Fitting a nanobody to the strands and loops of a DUF4440 protein

A surface of strands and short loops poses a mixed chemical problem: a binder must cover its hydrophobic side chains while finding partners for the polar groups that it shields from water. The target here, a DUF4440 domain-containing protein from Eubacteriales, presented such a surface to a nanobody. All structures and outcomes below came from computational prediction, and none from a measurement of affinity.

Target sequence: MSQEEKMVLETYQSFQQAMIDKDMDQLRKLTRESVIFTHMSGKKQTRDEFFDDIKNGILNYYQSNLLEVRITYEKPYFHLTGMSELKAKVYGITGTWRLPINQYYMKINGRYLLTGKEDL

Starting nanobody: QVQLQESGGGLVQAGGSLRLSCTYSGQTENIEFLGWFRQAPGKERETVATILPRYGSTQYADAVKGRFTISRDNAKDTVYLEMNSLKPEDTAVYYCASVDWDDDNKAELNWGQGTQVTVSS

Co-folded model of the target and the binder:
Amino acid sequence: MSQEEKMVLETYQSFQQAMIDKDMDQLRKLTRESVIFTHMSGKKQTRDEFFDDIKNGILNYYQSNLLEVRITYEKPYFHLTGMSELKAKVYGITGTWRLPINQYYMKINGRYLLTGKEDL
Amino acid sequence: QVQLQESGGGLVQAGGSLRLSCTYSGQTENIEFLGWFRQAPGKERETVATILPRYGSTQYADAVKGRFTISRDNAKDTVYLEMNSLKPEDTAVYYCASVDWDDDNKAELNWGQGTQVTVSS
């Protein structure tokens, strides 16, 4: 795994931990302001909408285990794909789900930030 | 708004089987989760099984793993709960539920009316 791929993976893991901890400052630090979060139905939320749902207890994450990961460079993005196992209480429903990962990261000022592809 | 209607409950002997059905209708394109829940008298409502319609991922309560199966028929807008090896402790009112997005971008939990399952010893 290249040094850049390691840094992308570290950002991913830090973001998962920030969701678990409800650390709003860390969540903002690890993401571009324009990022869009797509839910399992295909419904899209802005960064602020998604983070507010975490803050207000609509989305609660307890454990995030990375089962499979592949990072490829698709200039100017690093594309992280794979599978996660997520323990959560979301919309009042507690469960453990295996969910595909499909995320993009961009190197900005020496940091690797979670971003949306559409912000180009 | 998603509307849900359960059917298939009844009286069954321990060790027996039942299949519950839940037909859902309305604005079904925004469903995040479908699931079965149950409530025994004097107890809180608990999750039995959930399914994520887009991915087909399922999750089960420990008490029902290996005995119950949740499934979905997209063509009929129906979610099923197949219950095998039933035990008296499975006696409860079983509810179908959905989590879906409304017109104001807020997630809502919607419940069916419930169907009684009684397992005699």

Residues are numbered sequentially along each chain, without an antibody numbering scheme. Each trial altered the template, meaning the best design so far. At the start, the nanobody's CDR1 met target Met40 and Ser41 and reached across to Tyr91 and Ile93. CDR2 lay against target Met40, Trp97 and Pro100, and CDR3 against His39, Lys43, Gln45 and Tyr91.

Trial 1 combined F33Y, T50I and L52P. Binder Phe33 had nestled among target Met40, Val90, Tyr91, Ile93 and Trp97, while binder Thr50 hydrogen-bonded to that tryptophan and Leu52 touched both it and the methionine. The variant ranked worse. It could not be placed reliably, though a buried hydroxyl, a lost hydrogen bond or proline's constrained backbone could each have been costly.

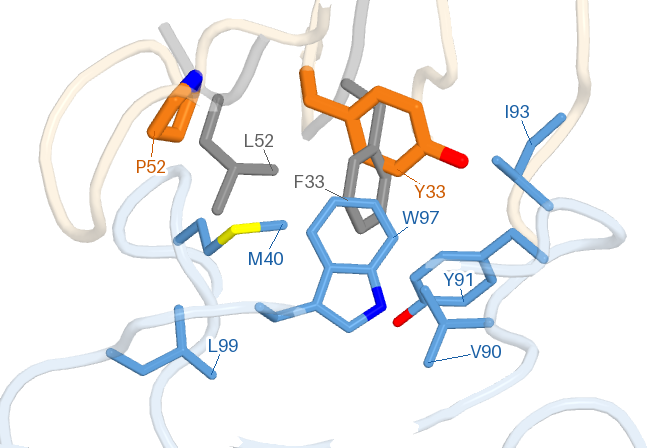
F33Y and L52P are shown with old side chains gray, new ones orange, and target residues, including Met40, Tyr91 and Trp97, blue. The close-ups each come from a single predicted structure, whose polar contacts are dashed; some don't hold up in repeat predictions, and the text doesn't count them.

Trial 2 made A107G in CDR3, where the alanine had rested on target Tyr91. The substitution was predicted to be neutral and was not kept. Glycine only grazed the ring, and binder Glu32 gained contact with target His39, so the methyl group seemed dispensable.

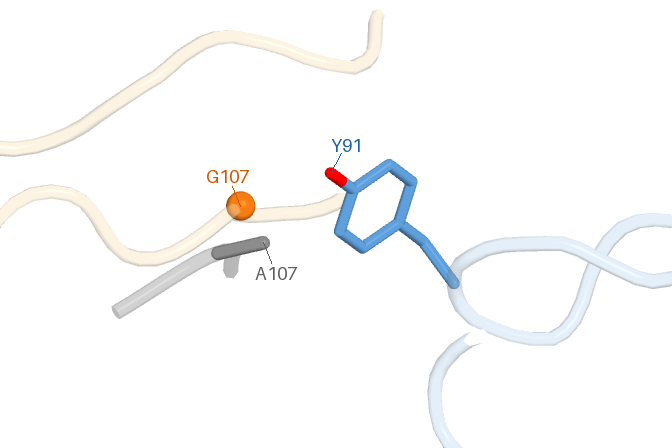
A107G is shown beside target Tyr91.

Trial 3 made W101Y, N105S and A107G, all in CDR3. Binder Trp101 had lain against target His39, Lys43 and Gln45, Asn105 had hydrogen-bonded to target Lys43, and Ala107 had touched target Tyr91. This design was more likely to bind, by the model, and became the template. Its Tyr101 contacted target His39 and Tyr91 and hydrogen-bonded to Gln45, while its Ser105 and Gly107 made little or no contact. Binder Glu32 gained a hydrogen bond to target His39 and contact with Tyr91. A smaller ring with a hydroxyl may have suited this partly polar patch, but the tyrosine was not tested alone.

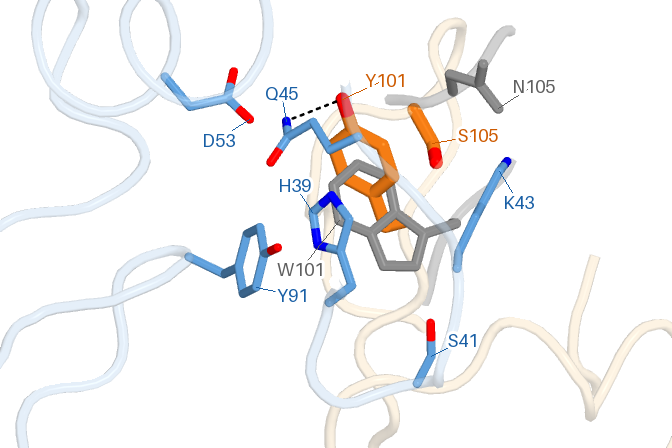
W101Y and N105S are shown near target His39, Lys43, Gln45 and Tyr91.

Trial 4 introduced E32M, Y55V, Y101L and G107L. Binder Glu32 had hydrogen-bonded to target His39 and the backbone of Met40 and Ser41, and binder Tyr55 had covered target Met40, Leu99 and Pro100. Binder Tyr101 had bridged target His39, Gln45 and Tyr91, with Gly107 skimming that last ring. The result ranked far worse and had no dependable binding pose. Replacing several hydrogen-bonding and aromatic groups with aliphatic ones probably sacrificed both polar pairing and fit.

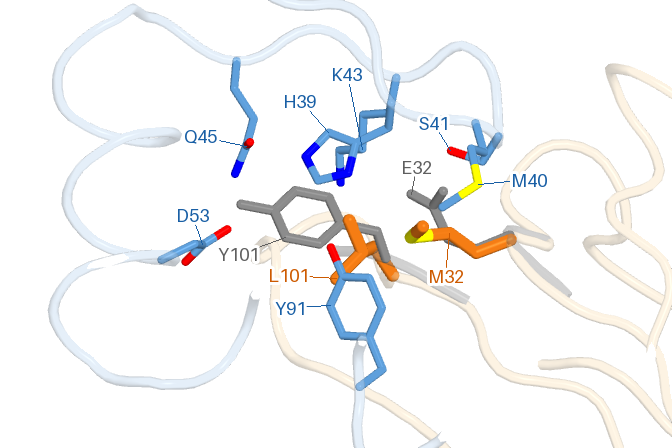
E32M and Y101L are shown with target His39, Met40, Ser41, Gln45 and Tyr91.

Trial 5 made F33W, R54E and Y101R. Binder Phe33 had touched target Met40, Val90, Tyr91 and Trp97, Arg54 had lain along target Met40 and Gly42, and Tyr101 had held its bridge. The combination was computed to be strongly unfavorable. With the pose uncertain, crowding by the larger ring, the charge reversal and a positive charge near target Lys43 were only possible explanations.

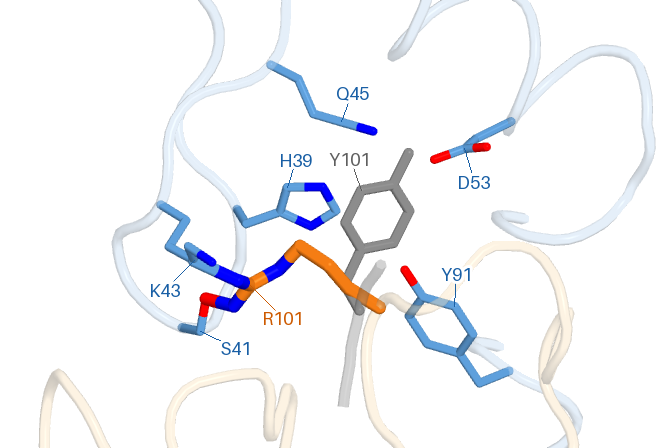
Y101R is shown near target His39, Lys43, Gln45 and Asp53.

Trial 6 combined E32D, L52T, Y101W and E108R. Binder Glu32 and Tyr101 had both met target His39 and Tyr91, Leu52 had touched target Met40 and Trp97, and Glu108 had no lasting partner. The variant was less likely to bind, by the model. Its Asp32 kept the backbone hydrogen bonds but left target His39 and Tyr91, and its Thr52 lost target Trp97. Binder Trp101 made broad contact without the hydrogen bond to target Gln45, while Arg108 merely brushed target Tyr91. Any of these losses could have contributed.

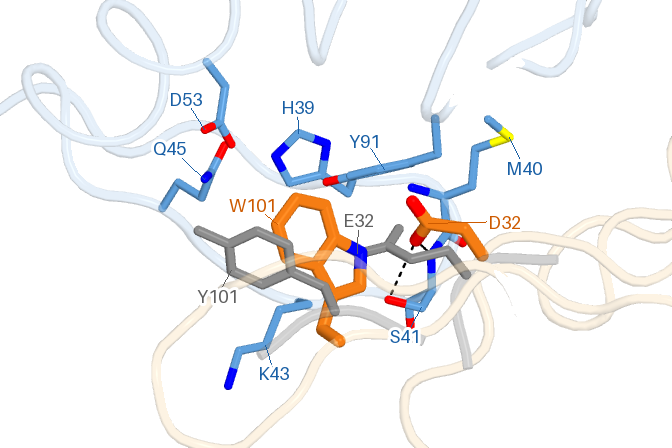
Y101W and E32D are shown with target His39, Met40, Ser41, Gln45 and Tyr91.

Trial 7 made E32D alone, shortening the side chain that had spanned target His39, Met40, Ser41 and Tyr91. It was predicted to be deleterious, and no trustworthy pose emerged. Because the charge was unchanged, glutamate's extra reach apparently mattered in this template.

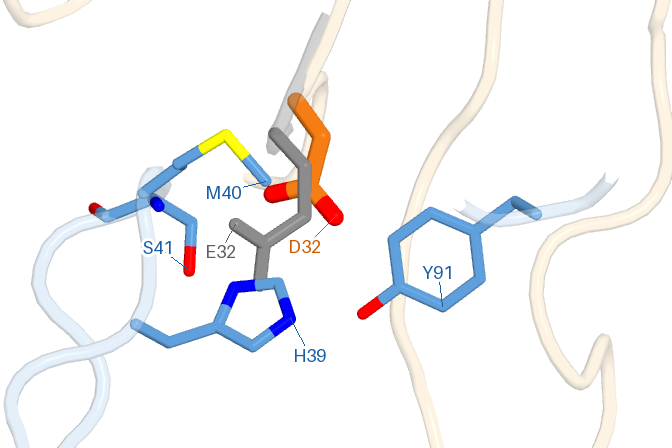
E32D is shown beside target His39, Met40, Ser41 and Tyr91.

Trial 8 made E32L, Y55V and Y101K. Binder Glu32 had hydrogen-bonded to the target's Met40 loop, Tyr55 had reached target Leu99 and Pro100, and Tyr101 had hydrogen-bonded to target Gln45. The design ranked worse, and its placement was unresolved. Leucine's side chain cannot accept hydrogen bonds, and two aromatic rings were also gone, so the cause may have been shared.

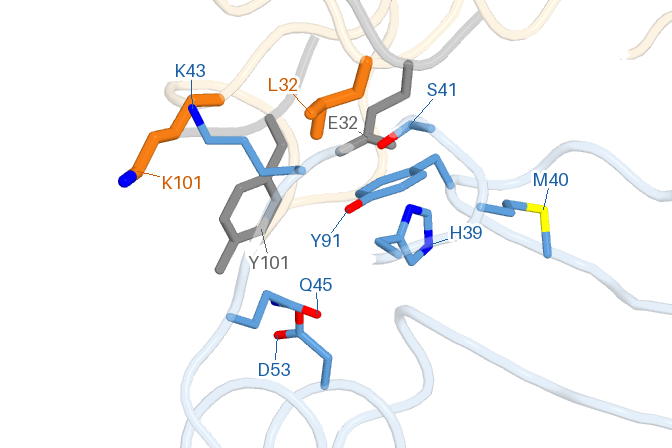
E32L and Y101K are shown with target His39, Ser41, Lys43, Gln45 and Tyr91.

Trial 9 brought together E29Y, E32D, T58L and Y101W. Binder Glu29 had scarcely reached target Ser41 and Thr58 had no regular contact, whereas Glu32 and Tyr101 had both engaged target His39 and Tyr91. This variant was far less likely to bind, by the model. No reliable contacts were available to explain it, although it repeated two substitutions from trial 6.

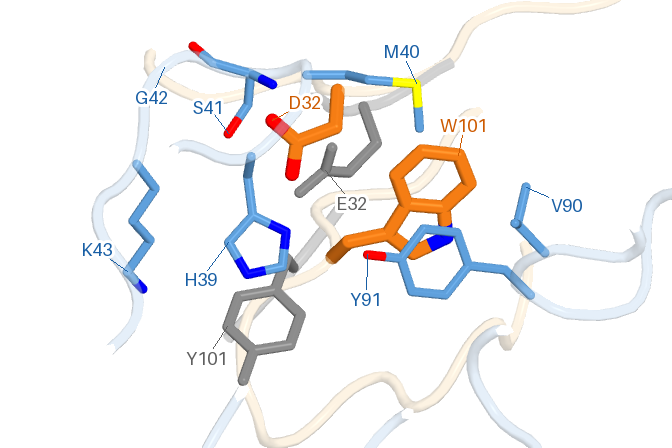
Y101W and E32D are shown near target His39, Met40, Lys43 and Tyr91, with the variant laid onto the earlier design's pose.

Trial 10 made L52I in CDR2, where leucine had sat against target Met40 and Trp97. The substitution was predicted to be beneficial and was carried into the template. Isoleucine touched the same residues, so the contacts alone did not explain the gain. Branching nearer the backbone may have improved the fit while preserving the hydrophobic bulk that threonine and proline lacked.

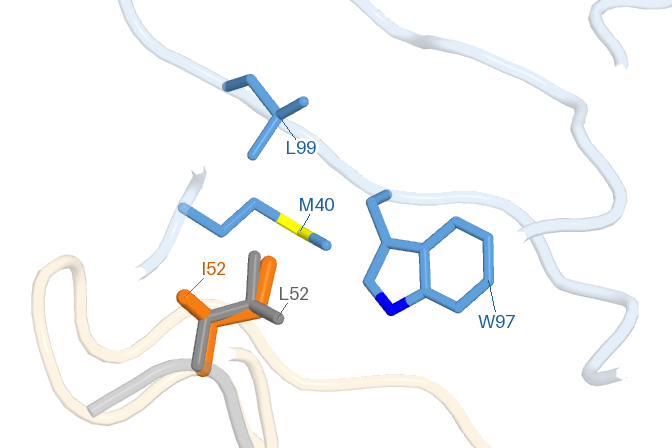
L52I is shown beside target Met40, Trp97 and Leu99.

Trial 11 combined N30F, E32D and D104S. Binder Asn30 had grazed target Ser41, Glu32 had hydrogen-bonded to target His39, Ser41 and the loop backbone, and Asp104 had no steady partner. The set was computed to be unfavorable. Binder Phe30 spread over target Ser41, Gly42 and Lys43, and Ser104 remained unengaged. Binder Asp32 hydrogen-bonded to target Tyr91 and the Ser41 backbone but lost His39 and Met40, which may have outweighed the added ring contact.

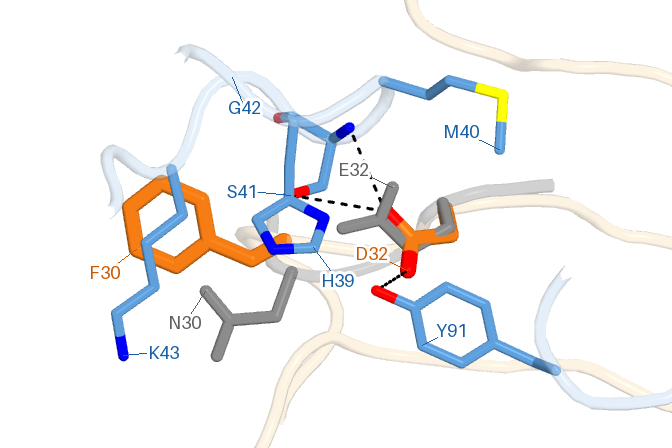
E32D and N30F are shown with target His39 through Lys43 and Tyr91.

Trial 12 made N30Q, E32V and F33Y in CDR1. Binder Asn30 had been at the fringe of target Ser41, Glu32 had held its hydrogen-bond network, and Phe33 in this template had touched target Ile93. The variant ranked far worse. Its Gln30 hardly met the target, while its Tyr33 kept target Ile93 and added a hydrogen bond to the Tyr91 backbone. Binder Val32 touched target His39, Met40 and Tyr91 without hydrogen bonds, and binder Tyr101 lost one to target Asp53. Leaving the target loop's polar groups unpartnered was a plausible cause, though not an isolated one.

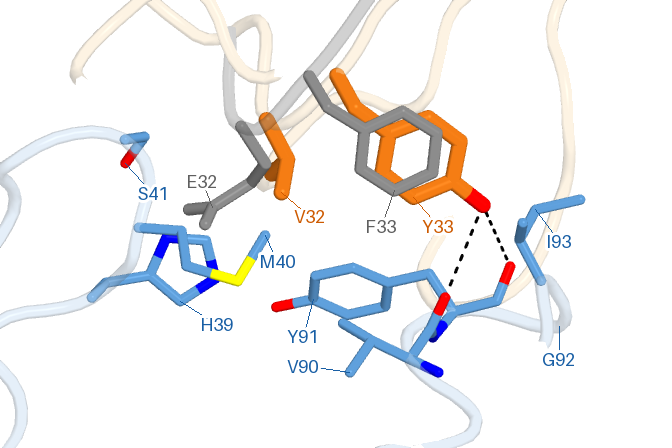
E32V and F33Y are shown with target His39, Met40, Ser41, Tyr91 and Ile93.

Trial 13 combined N30F, E32D, L34I and E108H. Binder Asn30 had skimmed target Ser41 and Glu32 had hydrogen-bonded along target His39 to Ser41, while binder Leu34 and Glu108 had no persistent contacts. The design ranked far better and became the template. Its Phe30 covered target Ser41, Gly42 and Lys43, and its Asp32 touched target Met40 and hydrogen-bonded to both the side chain and backbone of Ser41. Binder Ile34 stayed off the target, and His108 only brushed target Tyr91.

Elsewhere, binder Arg54 gained a hydrogen bond to the target His39 backbone, and the backbones of binder Asp102 and Gly107 bonded to target Lys43 and Tyr91, respectively. Some contacts disappeared, including binder Tyr101's hydrogen bond to target Gln45. Since trial 11 also contained N30F and E32D, the difference lay in adding L34I and E108H, retaining binder Asp104, or both. These peripheral residues may have acted by reshaping the binder's loops.

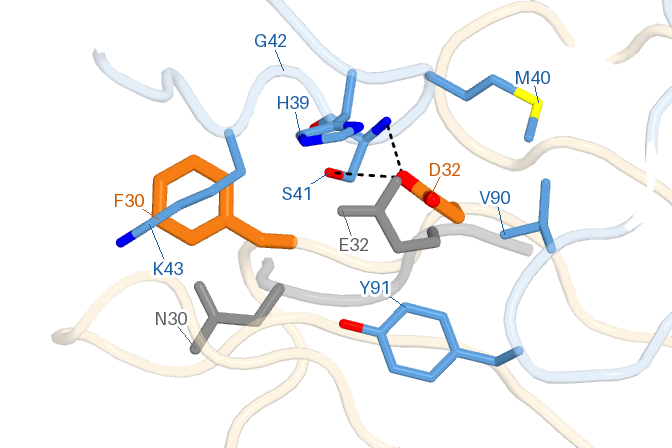
E32D and N30F are shown with target His39 through Lys43, Val90 and Tyr91.

Trial 14 made T58I at a CDR2 position without regular target contact. It was predicted to be neutral, and the template stayed as it was. Isoleucine found no partner either, which probably explained the indifference.

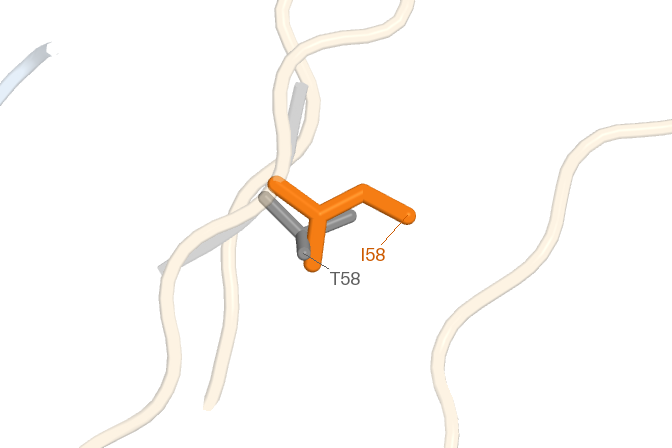
T58I is shown with no target residue close enough to draw.

Trial 15 made Y55S in CDR2, where the ring had rested on target Leu99 and Pro100. The substitution was computed to be unfavorable. Serine made no lasting contact, and binder Arg54 lost its hydrogen bond to the target His39 backbone. The ring therefore seemed both to cover a hydrophobic patch and to help position its neighbor.

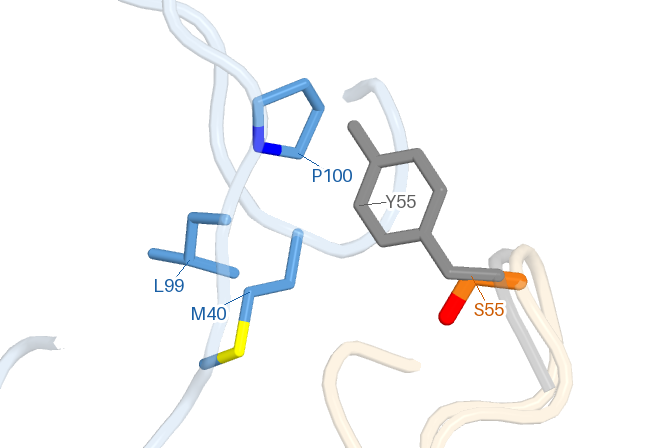
Y55S is shown beside target Met40, Leu99 and Pro100.

The best design overall came from trial 13 and carried N30F, E32D, L34I, L52I, W101Y, N105S, A107G and E108H. It ranked far better than the start, and its interface was predicted with confidence.

Final nanobody: QVQLQESGGGLVQAGGSLRLSCTYSGQTEFIDFIGWFRQAPGKERETVATIIPRYGSTQYADAVKGRFTISRDNAKDTVYLEMNSLKPEDTAVYYCASVDYDDDSKGHLNWGQGTQVTVSS

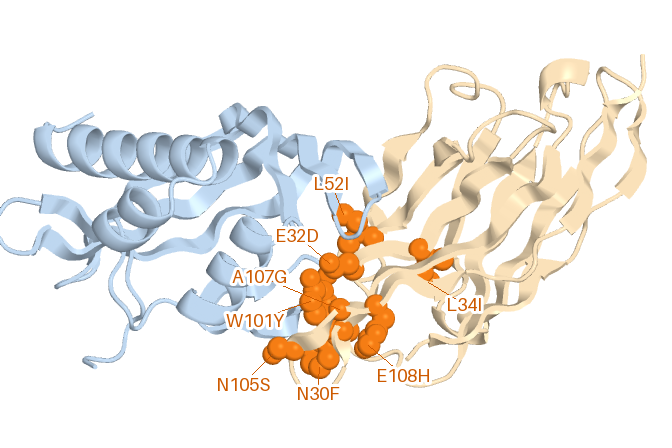
The final complex is shown with the target pale blue, the binder pale orange, and side chains that differ from the start as orange spheres.

The predictions favored a hydrophobic center with hydrogen bonds around it. Binder Phe33 and Ile52 covered target Met40 and Trp97, the ring of binder Tyr55 covered target Leu99 and Pro100, and binder Phe37, Leu109 and Trp111 gathered around target Ile93. Beside target Ser41, they favored a carboxylate at binder position 32, with aspartate succeeding only in the final combination, alongside an aromatic Phe30. Binder Arg54 supplied a hydrogen bond to the target backbone, and Tyr101 lay against target His39, Lys43 and Tyr91, although neither was varied alone.

The predictions disfavored serine at binder position 55 and shortening Glu32 without other changes. On the weaker evidence of combined substitutions, they also argued against nonpolar side chains at 32, larger rings at 33, proline or threonine at 52, and aliphatic or positively charged residues at 101.